Biochemist: The target is a bacterial DUF1844 domain-containing protein: MDAAVGDDSLRGAGRRPLDFSTFLISLGTSALVQLGEAPDPTTGGQMTADITGARQTIDLLGIIEEKTRGNLSESEDALLKNLLRDLRLRAIQGNRQEQ

The starting nanobody, numbered sequentially along its chain, is: QVQLVESGGGLVQAGDSLRLSCAASGRTSGLKTMAWFRQAPGKEREFVAAIMSVFSYKYYADSVRGRFTISKDNAKNTVNLRMNSLKSEDTAIYYCAATRGYDVRTINTAEGYDYWGQGTQVTVSS

The two are predicted to dock like this:
């Protein structure tokens, strides 16, 4: 249980700063929301599948992989490869369910 | 209603290893992220490690990176924290936490978690 930090002036302290891994995860989770596999935080958790949007987001991640080739740390590269593999497999299954 | 129960705490010597477990029960479907936090006497609760159920993504506080390993057993709804090379600075109550959210920007903040265990004590003597 967090102790109260007084008034509202300290809310949000400790949020993780944006770096490349955070950026990649955020794009990946956006694709999960579009696939209907995770709640959409912008709609209060309601889920609406957008398979076309998911494919566009996955394609963007593919472009990022190509444009950053040779310039990523080992952990960044492994993360991006894992994201793409996982999302591409899920997009195939989502496409079949729409048909 | 999700209940989280930690186990595996105890008294160990510096340099030892210890494995904490957190069992989730109740309405556990949809839990997306589980984490460990800790609180030492007189200090604020601090993030230790988290695991997202998607992408197999794991995130660690700098103070434990390379020494602690978080893992999840999906069949048992259990999250484990293997703690190696323990130091006296690791002495704390360790809390398991869980959320149905997956916002990586709040993965290391207590406010990002909806469910909490009661904690298990880890004491590392020098």

Where do they meet?

Structural biologist: CDR2 lies against the target's helices around I25, L32 and L83, while CDR3 reaches from T22 and T29 to the loop bearing G14, R15 and R16. Every structure and binding effect here is computed, not measured.

Biochemist: How does F55M/D103G affect the binder's recognition of the target?

Structural biologist: In CDR2, F55 packs against the target's G28, L32, L83, D86 and L87, and its backbone hydrogen-bonds to D86. D103 in CDR3 has no stable contact. Predicted recognition suffers greatly, with no reliable pose. Methionine may fill the ring's space poorly, or glycine may loosen CDR3.

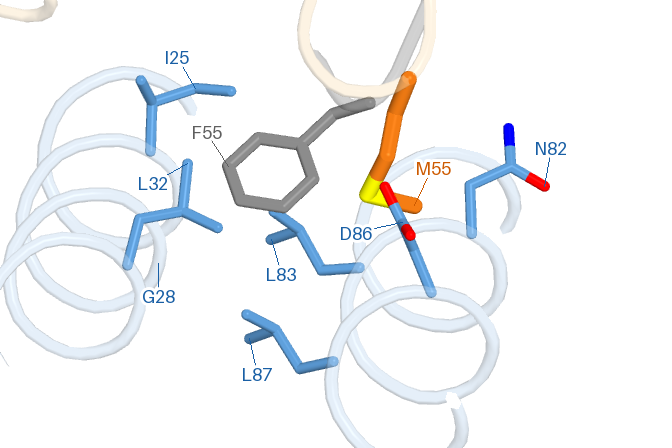
F55M on the earlier pose near target L32, L83 and D86, with the old side chain gray, the new one orange and target residues blue. In every panel, a dashed line is a polar contact in that particular model; some don't hold up in repeat predictions, and the text doesn't count them.

Biochemist: Is binding gained or lost with V54L/F55G?

Structural biologist: V54 touches the target's L32, beside F55's patch. Predicted binding declines, and the pose is uncertain. Glycine removes the ring and adds flexibility, which leucine may not offset.

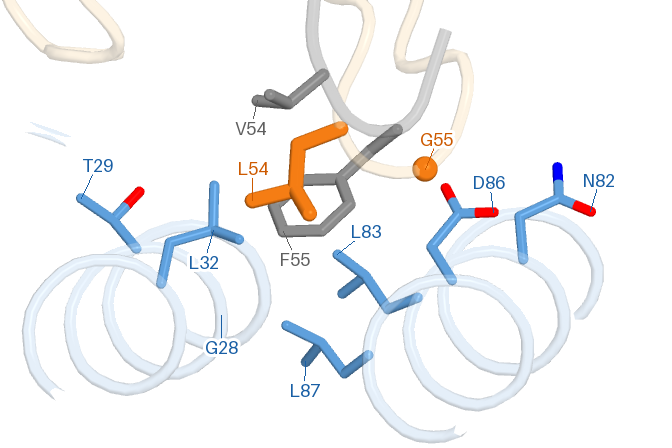
V54L/F55G near target G28, L32, L83 and L87.

Biochemist: What does T106Q/E111Y do to binding?

Structural biologist: In CDR3, T106 grazes the target's R15, and E111 has no lasting contact. Predicted binding holds steady. Y111 reaches the target's L10 while Q106 makes no stable contact, so these peripheral changes seem to matter little. The starting design remains the incumbent.

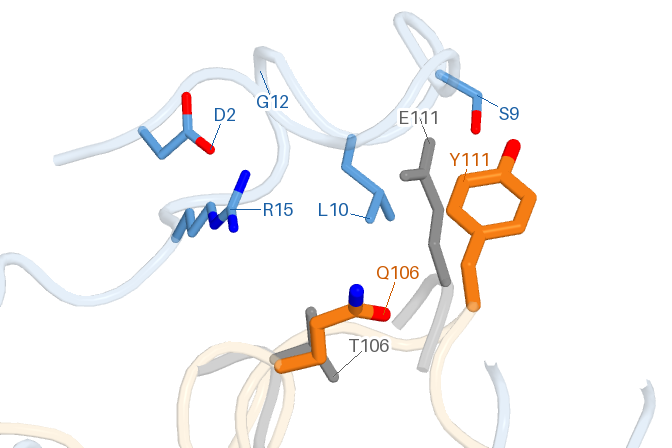
T106Q/E111Y near target L10 and R15.

Biochemist: What does Y102S/N108E do to the strength of the complex?

Structural biologist: Y102 lies against the target's T29, V33, A38 and P39, hydrogen-bonding to the P39 backbone, and N108 touches R16. The predicted complex weakens and has no dependable pose. Serine is probably too short to cover that surface, though glutamate may share the blame.

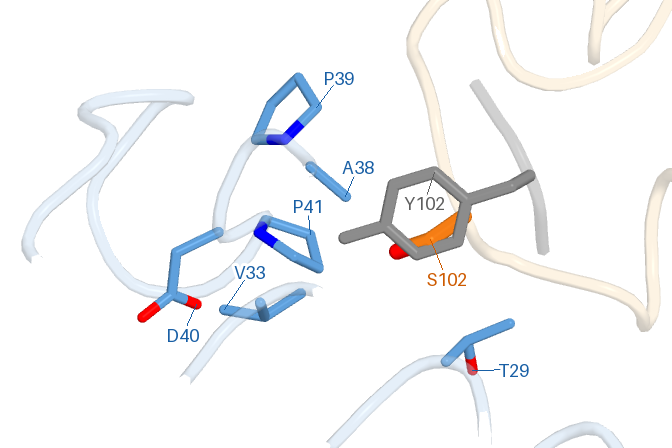
Y102S near target T29, V33, A38 and P39.

Biochemist: How does recognition respond to S53D/R105Y?

Structural biologist: S53 has no steady contact. R105 touches the target's T22 and pairs backbones with R16, but sits near the like-charged R15. Predicted recognition improves, making this the incumbent. The pose shifts: Y105 packs on L18, T22 and S26, the binder's V104 gains S26, and Y102 loses its P39 hydrogen bond. D53 stays out of contact, so I suspect the gain comes from trading charge repulsion for aromatic packing.

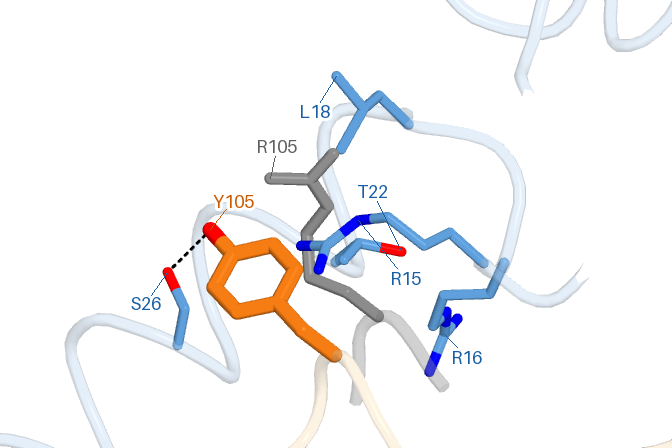
R105Y near target R15, L18, T22 and S26.

Biochemist: Is binding gained or lost with F55N/N108D?

Structural biologist: F55 now also touches the target's I25, and N108 still meets R16. Predicted binding falls steeply, leaving no trustworthy pose. Polar asparagine probably suits the leucine-rich patch badly, although the replacements can't be separated.

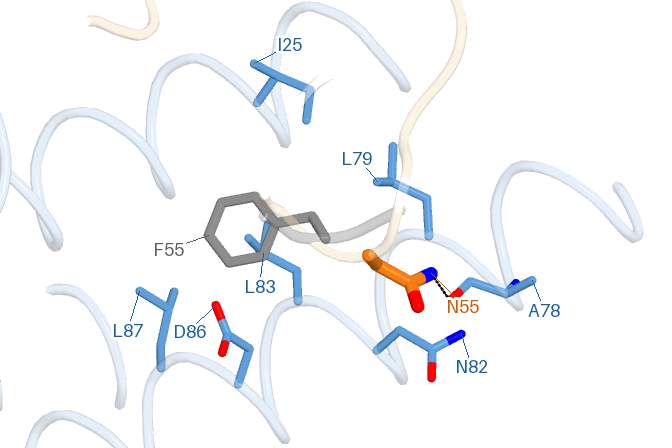
F55N near target I25, L83, D86 and L87.

Biochemist: What does T109I/G112A do to binding?

Structural biologist: Neither CDR3 residue holds a steady contact in the incumbent. Predicted binding strengthens, and both replacements stay. I109 packs on the target's G14 and R15, while A112 remains out of contact. The binder's Y105 pairs backbones with R16, T106 packs on R15, and N108 hydrogen-bonds to the G14 backbone, though V104 and Y105 leave S26. Isoleucine may seat CDR3 against the target loop, and alanine may stiffen it.

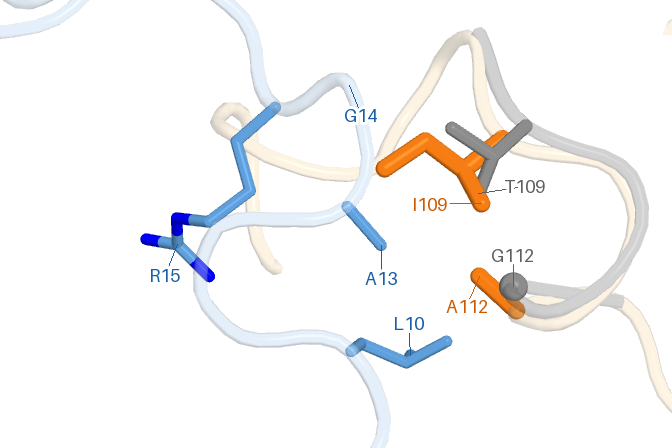
T109I/G112A near target G14 and R15, with the old binder laid onto the new pose.

Biochemist: What does Y102K/Y105N do to the strength of the complex?

Structural biologist: Y102 contacts the target's T29, A38 and the P39 backbone. Y105 covers P17, L18 and T22 besides pairing with R16. The predicted complex is much weaker, without a reliable pose. Removing both rings presumably costs too much packing.

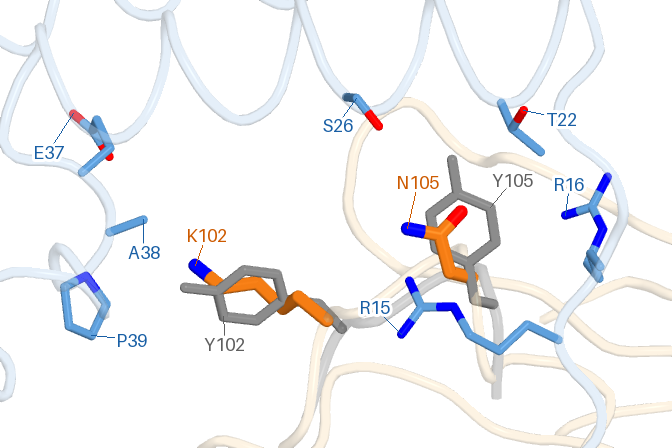
Y102K/Y105N near target R16, T22, A38 and P39.

Biochemist: How does G30S/G101S/Y102R affect recognition?

Structural biologist: G30 in CDR1 and G101 in CDR3 have no stable contacts, and Y102 sits as before. Predicted recognition improves, and this becomes the incumbent. R102 packs on the target's T29 and L32, and F55 gains a backbone hydrogen bond to N82. Arginine's long stem may suit the helix surface, while the serines, neither in steady contact, may restrain the loops.

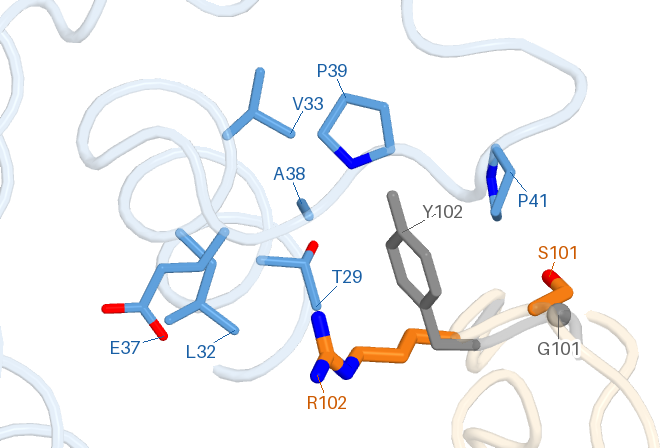
G101S/Y102R near target T29, L32 and A38.

Biochemist: Is binding gained or lost with R100N/Y105A?

Structural biologist: R100 has no steady partner. Y105 packs on the target's R15, P17, L18 and T22, pairs with R16, and now hydrogen-bonds to S26. Predicted binding declines. A105 keeps only the backbone pairing and N100 adds no contact, suggesting that the tyrosine side chain matters.

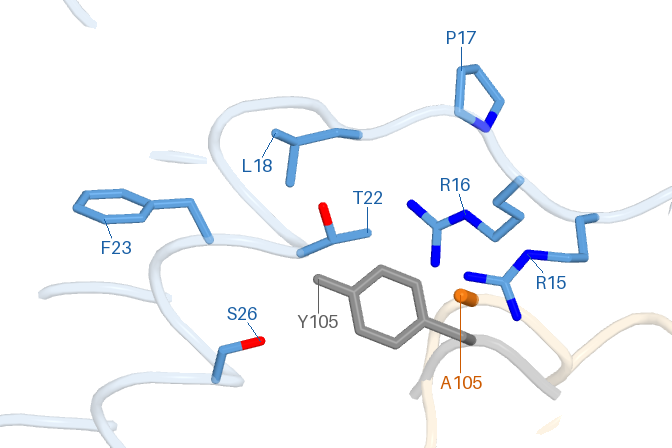
Y105A near target R16, L18, T22 and S26.

Biochemist: What does Y57M/I109L do to binding?

Structural biologist: Y57 in CDR2 hydrogen-bonds to the target's R16 and packs on I25 and L79, while I109 rests on G14 and R15. Predicted binding weakens sharply, and no pose is convincing. Methionine lacks both ring and hydroxyl, and leucine's different branching may also hurt.

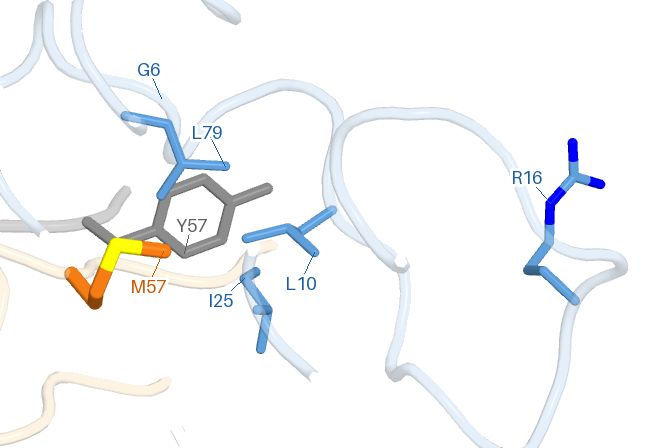
Y57M near target R16, I25 and L79.

Biochemist: What does Y59W/Y105P do to the strength of the complex?

Structural biologist: Y59 in CDR2 leans on the target's R16, whose backbone pairs with Y105. The predicted complex is far weaker, with its pose unresolved. Proline has neither an aromatic ring nor a backbone NH, and tryptophan may crowd R16.

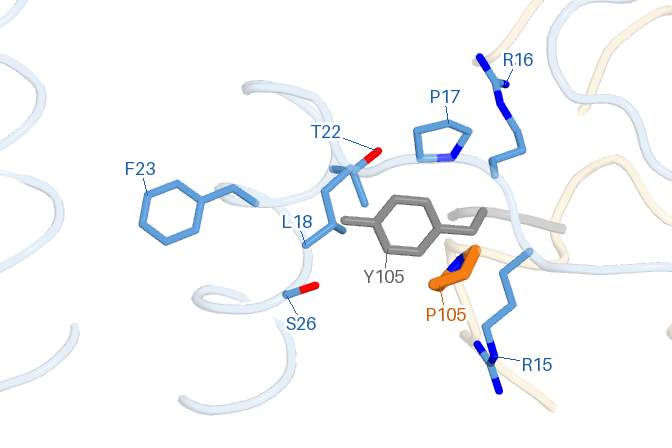
Y105P near target R16, L18 and T22.

Biochemist: How does recognition respond to R100D/R102Y?

Structural biologist: R100 is still out of contact, and R102 lies on the target's T29 and L32. Predicted recognition suffers. Y102 keeps those partners and adds A38, D100 brushes P39, and V104 regains S26. However, the binder loses F55's bond to N82, Y57's packing on L79 and Y105's pairing with R16. Local gains apparently come at the cost of the wider fit.

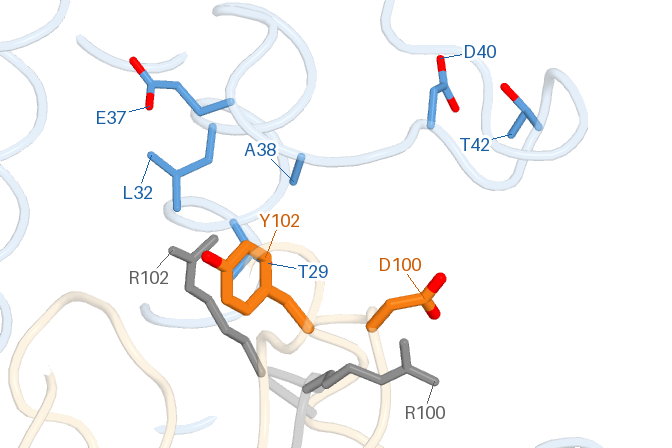
R100D/R102Y near target T29, L32 and A38.

Biochemist: Is binding gained or lost with Y59T/Y105V/I109L?

Structural biologist: Y59 touches the target's R16, Y105 spans the loop and helix, and I109 covers G14 and R15. Predicted binding drops heavily. T59 adds a hydrogen bond to R16, but V105 retains only its backbone pairing, and both L109 and T106 are off R15. The lost packing probably outweighs the new bond.

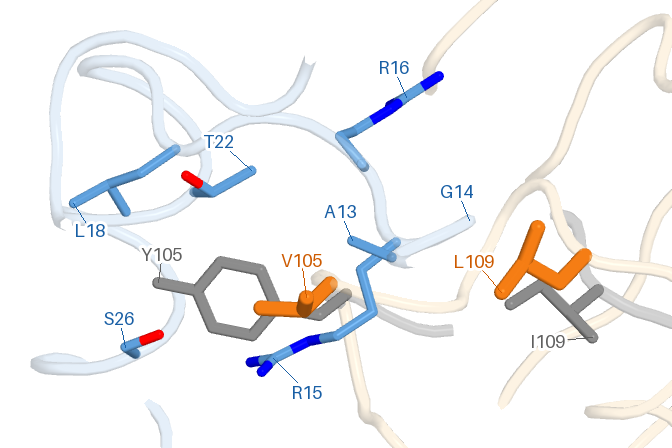
Y105V/I109L near target G14, R15, L18 and T22.

Biochemist: What does Y57K/Y105Q do to binding?

Structural biologist: Both tyrosines hydrogen-bond to the target's R16, with Y57 also packing on I25 and L79, and Y105 on L18 and T22. Predicted binding weakens greatly, with no credible pose. Both rings go, and lysine may repel R16.

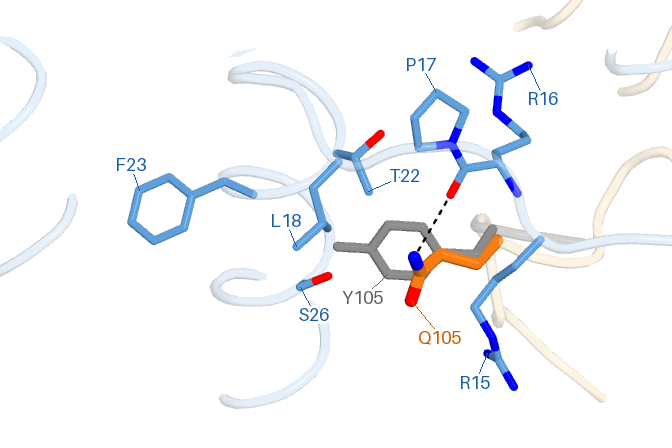
Y105Q near target R16, L18, T22 and S26.

Biochemist: What does V54L/F55A do to the strength of the complex?

Structural biologist: V54 touches only the target's L32. F55 covers G28, L32, L83, D86 and L87, with backbone bonds to N82 and D86. The predicted complex strengthens, giving a new incumbent. L54 spreads over G28, T29, L32, L83 and L87, while A55 packs on N82 and L83 and keeps the D86 bond. Leucine seems to inherit the ring's space. The earlier pairing with glycine may have been too flexible, though the surrounding sequence also differed.

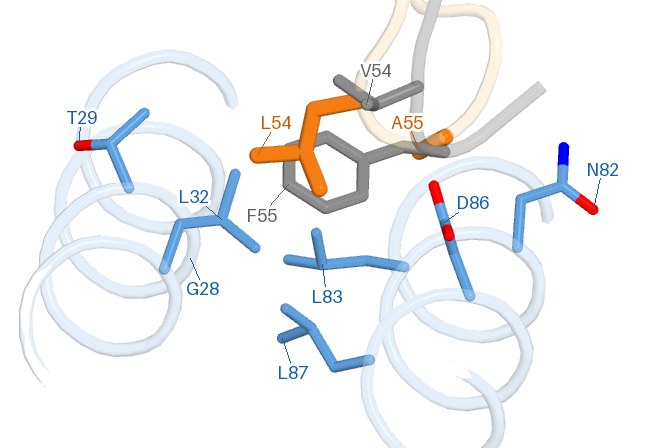
V54L/F55A near target L32, L83, D86 and L87.

Biochemist: How does V104Y/Y105F/T106I affect recognition?

Structural biologist: V104 packs on the target's T22 and I25, Y105 hydrogen-bonds to S26 alongside its loop contacts, and T106 touches R15. Predicted recognition suffers badly. Y104 gains a hydrogen bond with R16 but leaves T22, F105 loses S26 and P17, and I106 only skims R15. I107 picks up R16, but L54 loses T29 and L87, and R102 loses T29. Extra bulk may lever the binder off the helices, and the missing hydroxyl may contribute.

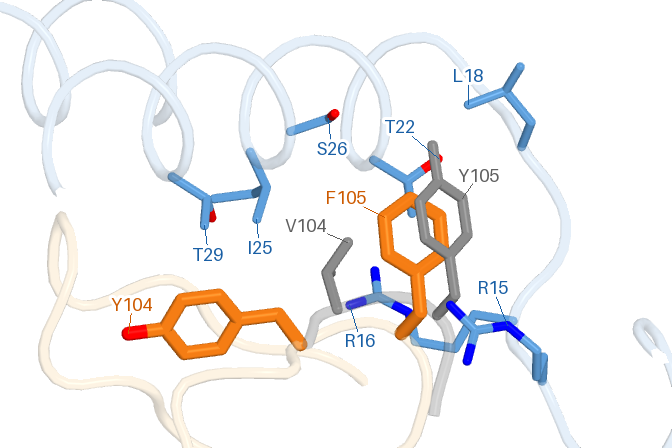
V104Y/Y105F near target R16, T22, I25 and S26.

Biochemist: Which design is best overall?

Structural biologist: The one carrying G30S/S53D/V54L/F55A/G101S/Y102R/R105Y/T109I/G112A, with a confidently modelled interface and far better predicted binding than the start: QVQLVESGGGLVQAGDSLRLSCAASGRTSSLKTMAWFRQAPGKEREFVAAIMDLASYKYYADSVRGRFTISKDNAKNTVNLRMNSLKSEDTAIYYCAATRSRDVYTINIAEAYDYWGQGTQVTVSS

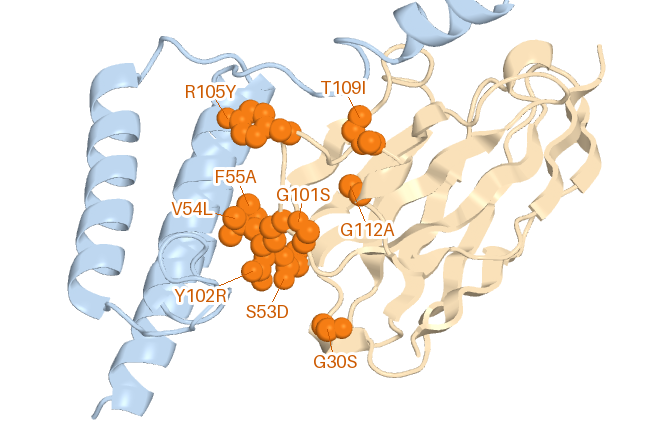
The final complex, with the target pale blue, the binder pale orange and side chains that differ from the start as orange spheres.

Biochemist: So what does this target want from a binder?

Structural biologist: The predictions favor hydrophobic cover for the target's L32, L83 and L87, best supplied by binder L54 beside a small A55 whose backbone bonds to D86. Binder M52, Y57 and a compact V104 cover I25, with Y57 and Y59 also engaging R16. In CDR3, they favor tyrosine at 105 for packing and its bond to S26, isoleucine at 109 against G14 and R15, and arginine at 102 along T29 and L32, despite the nearby target R90.

They disfavor positive charge at 105 near the target's R15, giving up tyrosine at 57 or 105, adding bulk at 104, and removing F55's ring without refilling its space. Every replacement comes with others, so these single-position preferences remain inferences.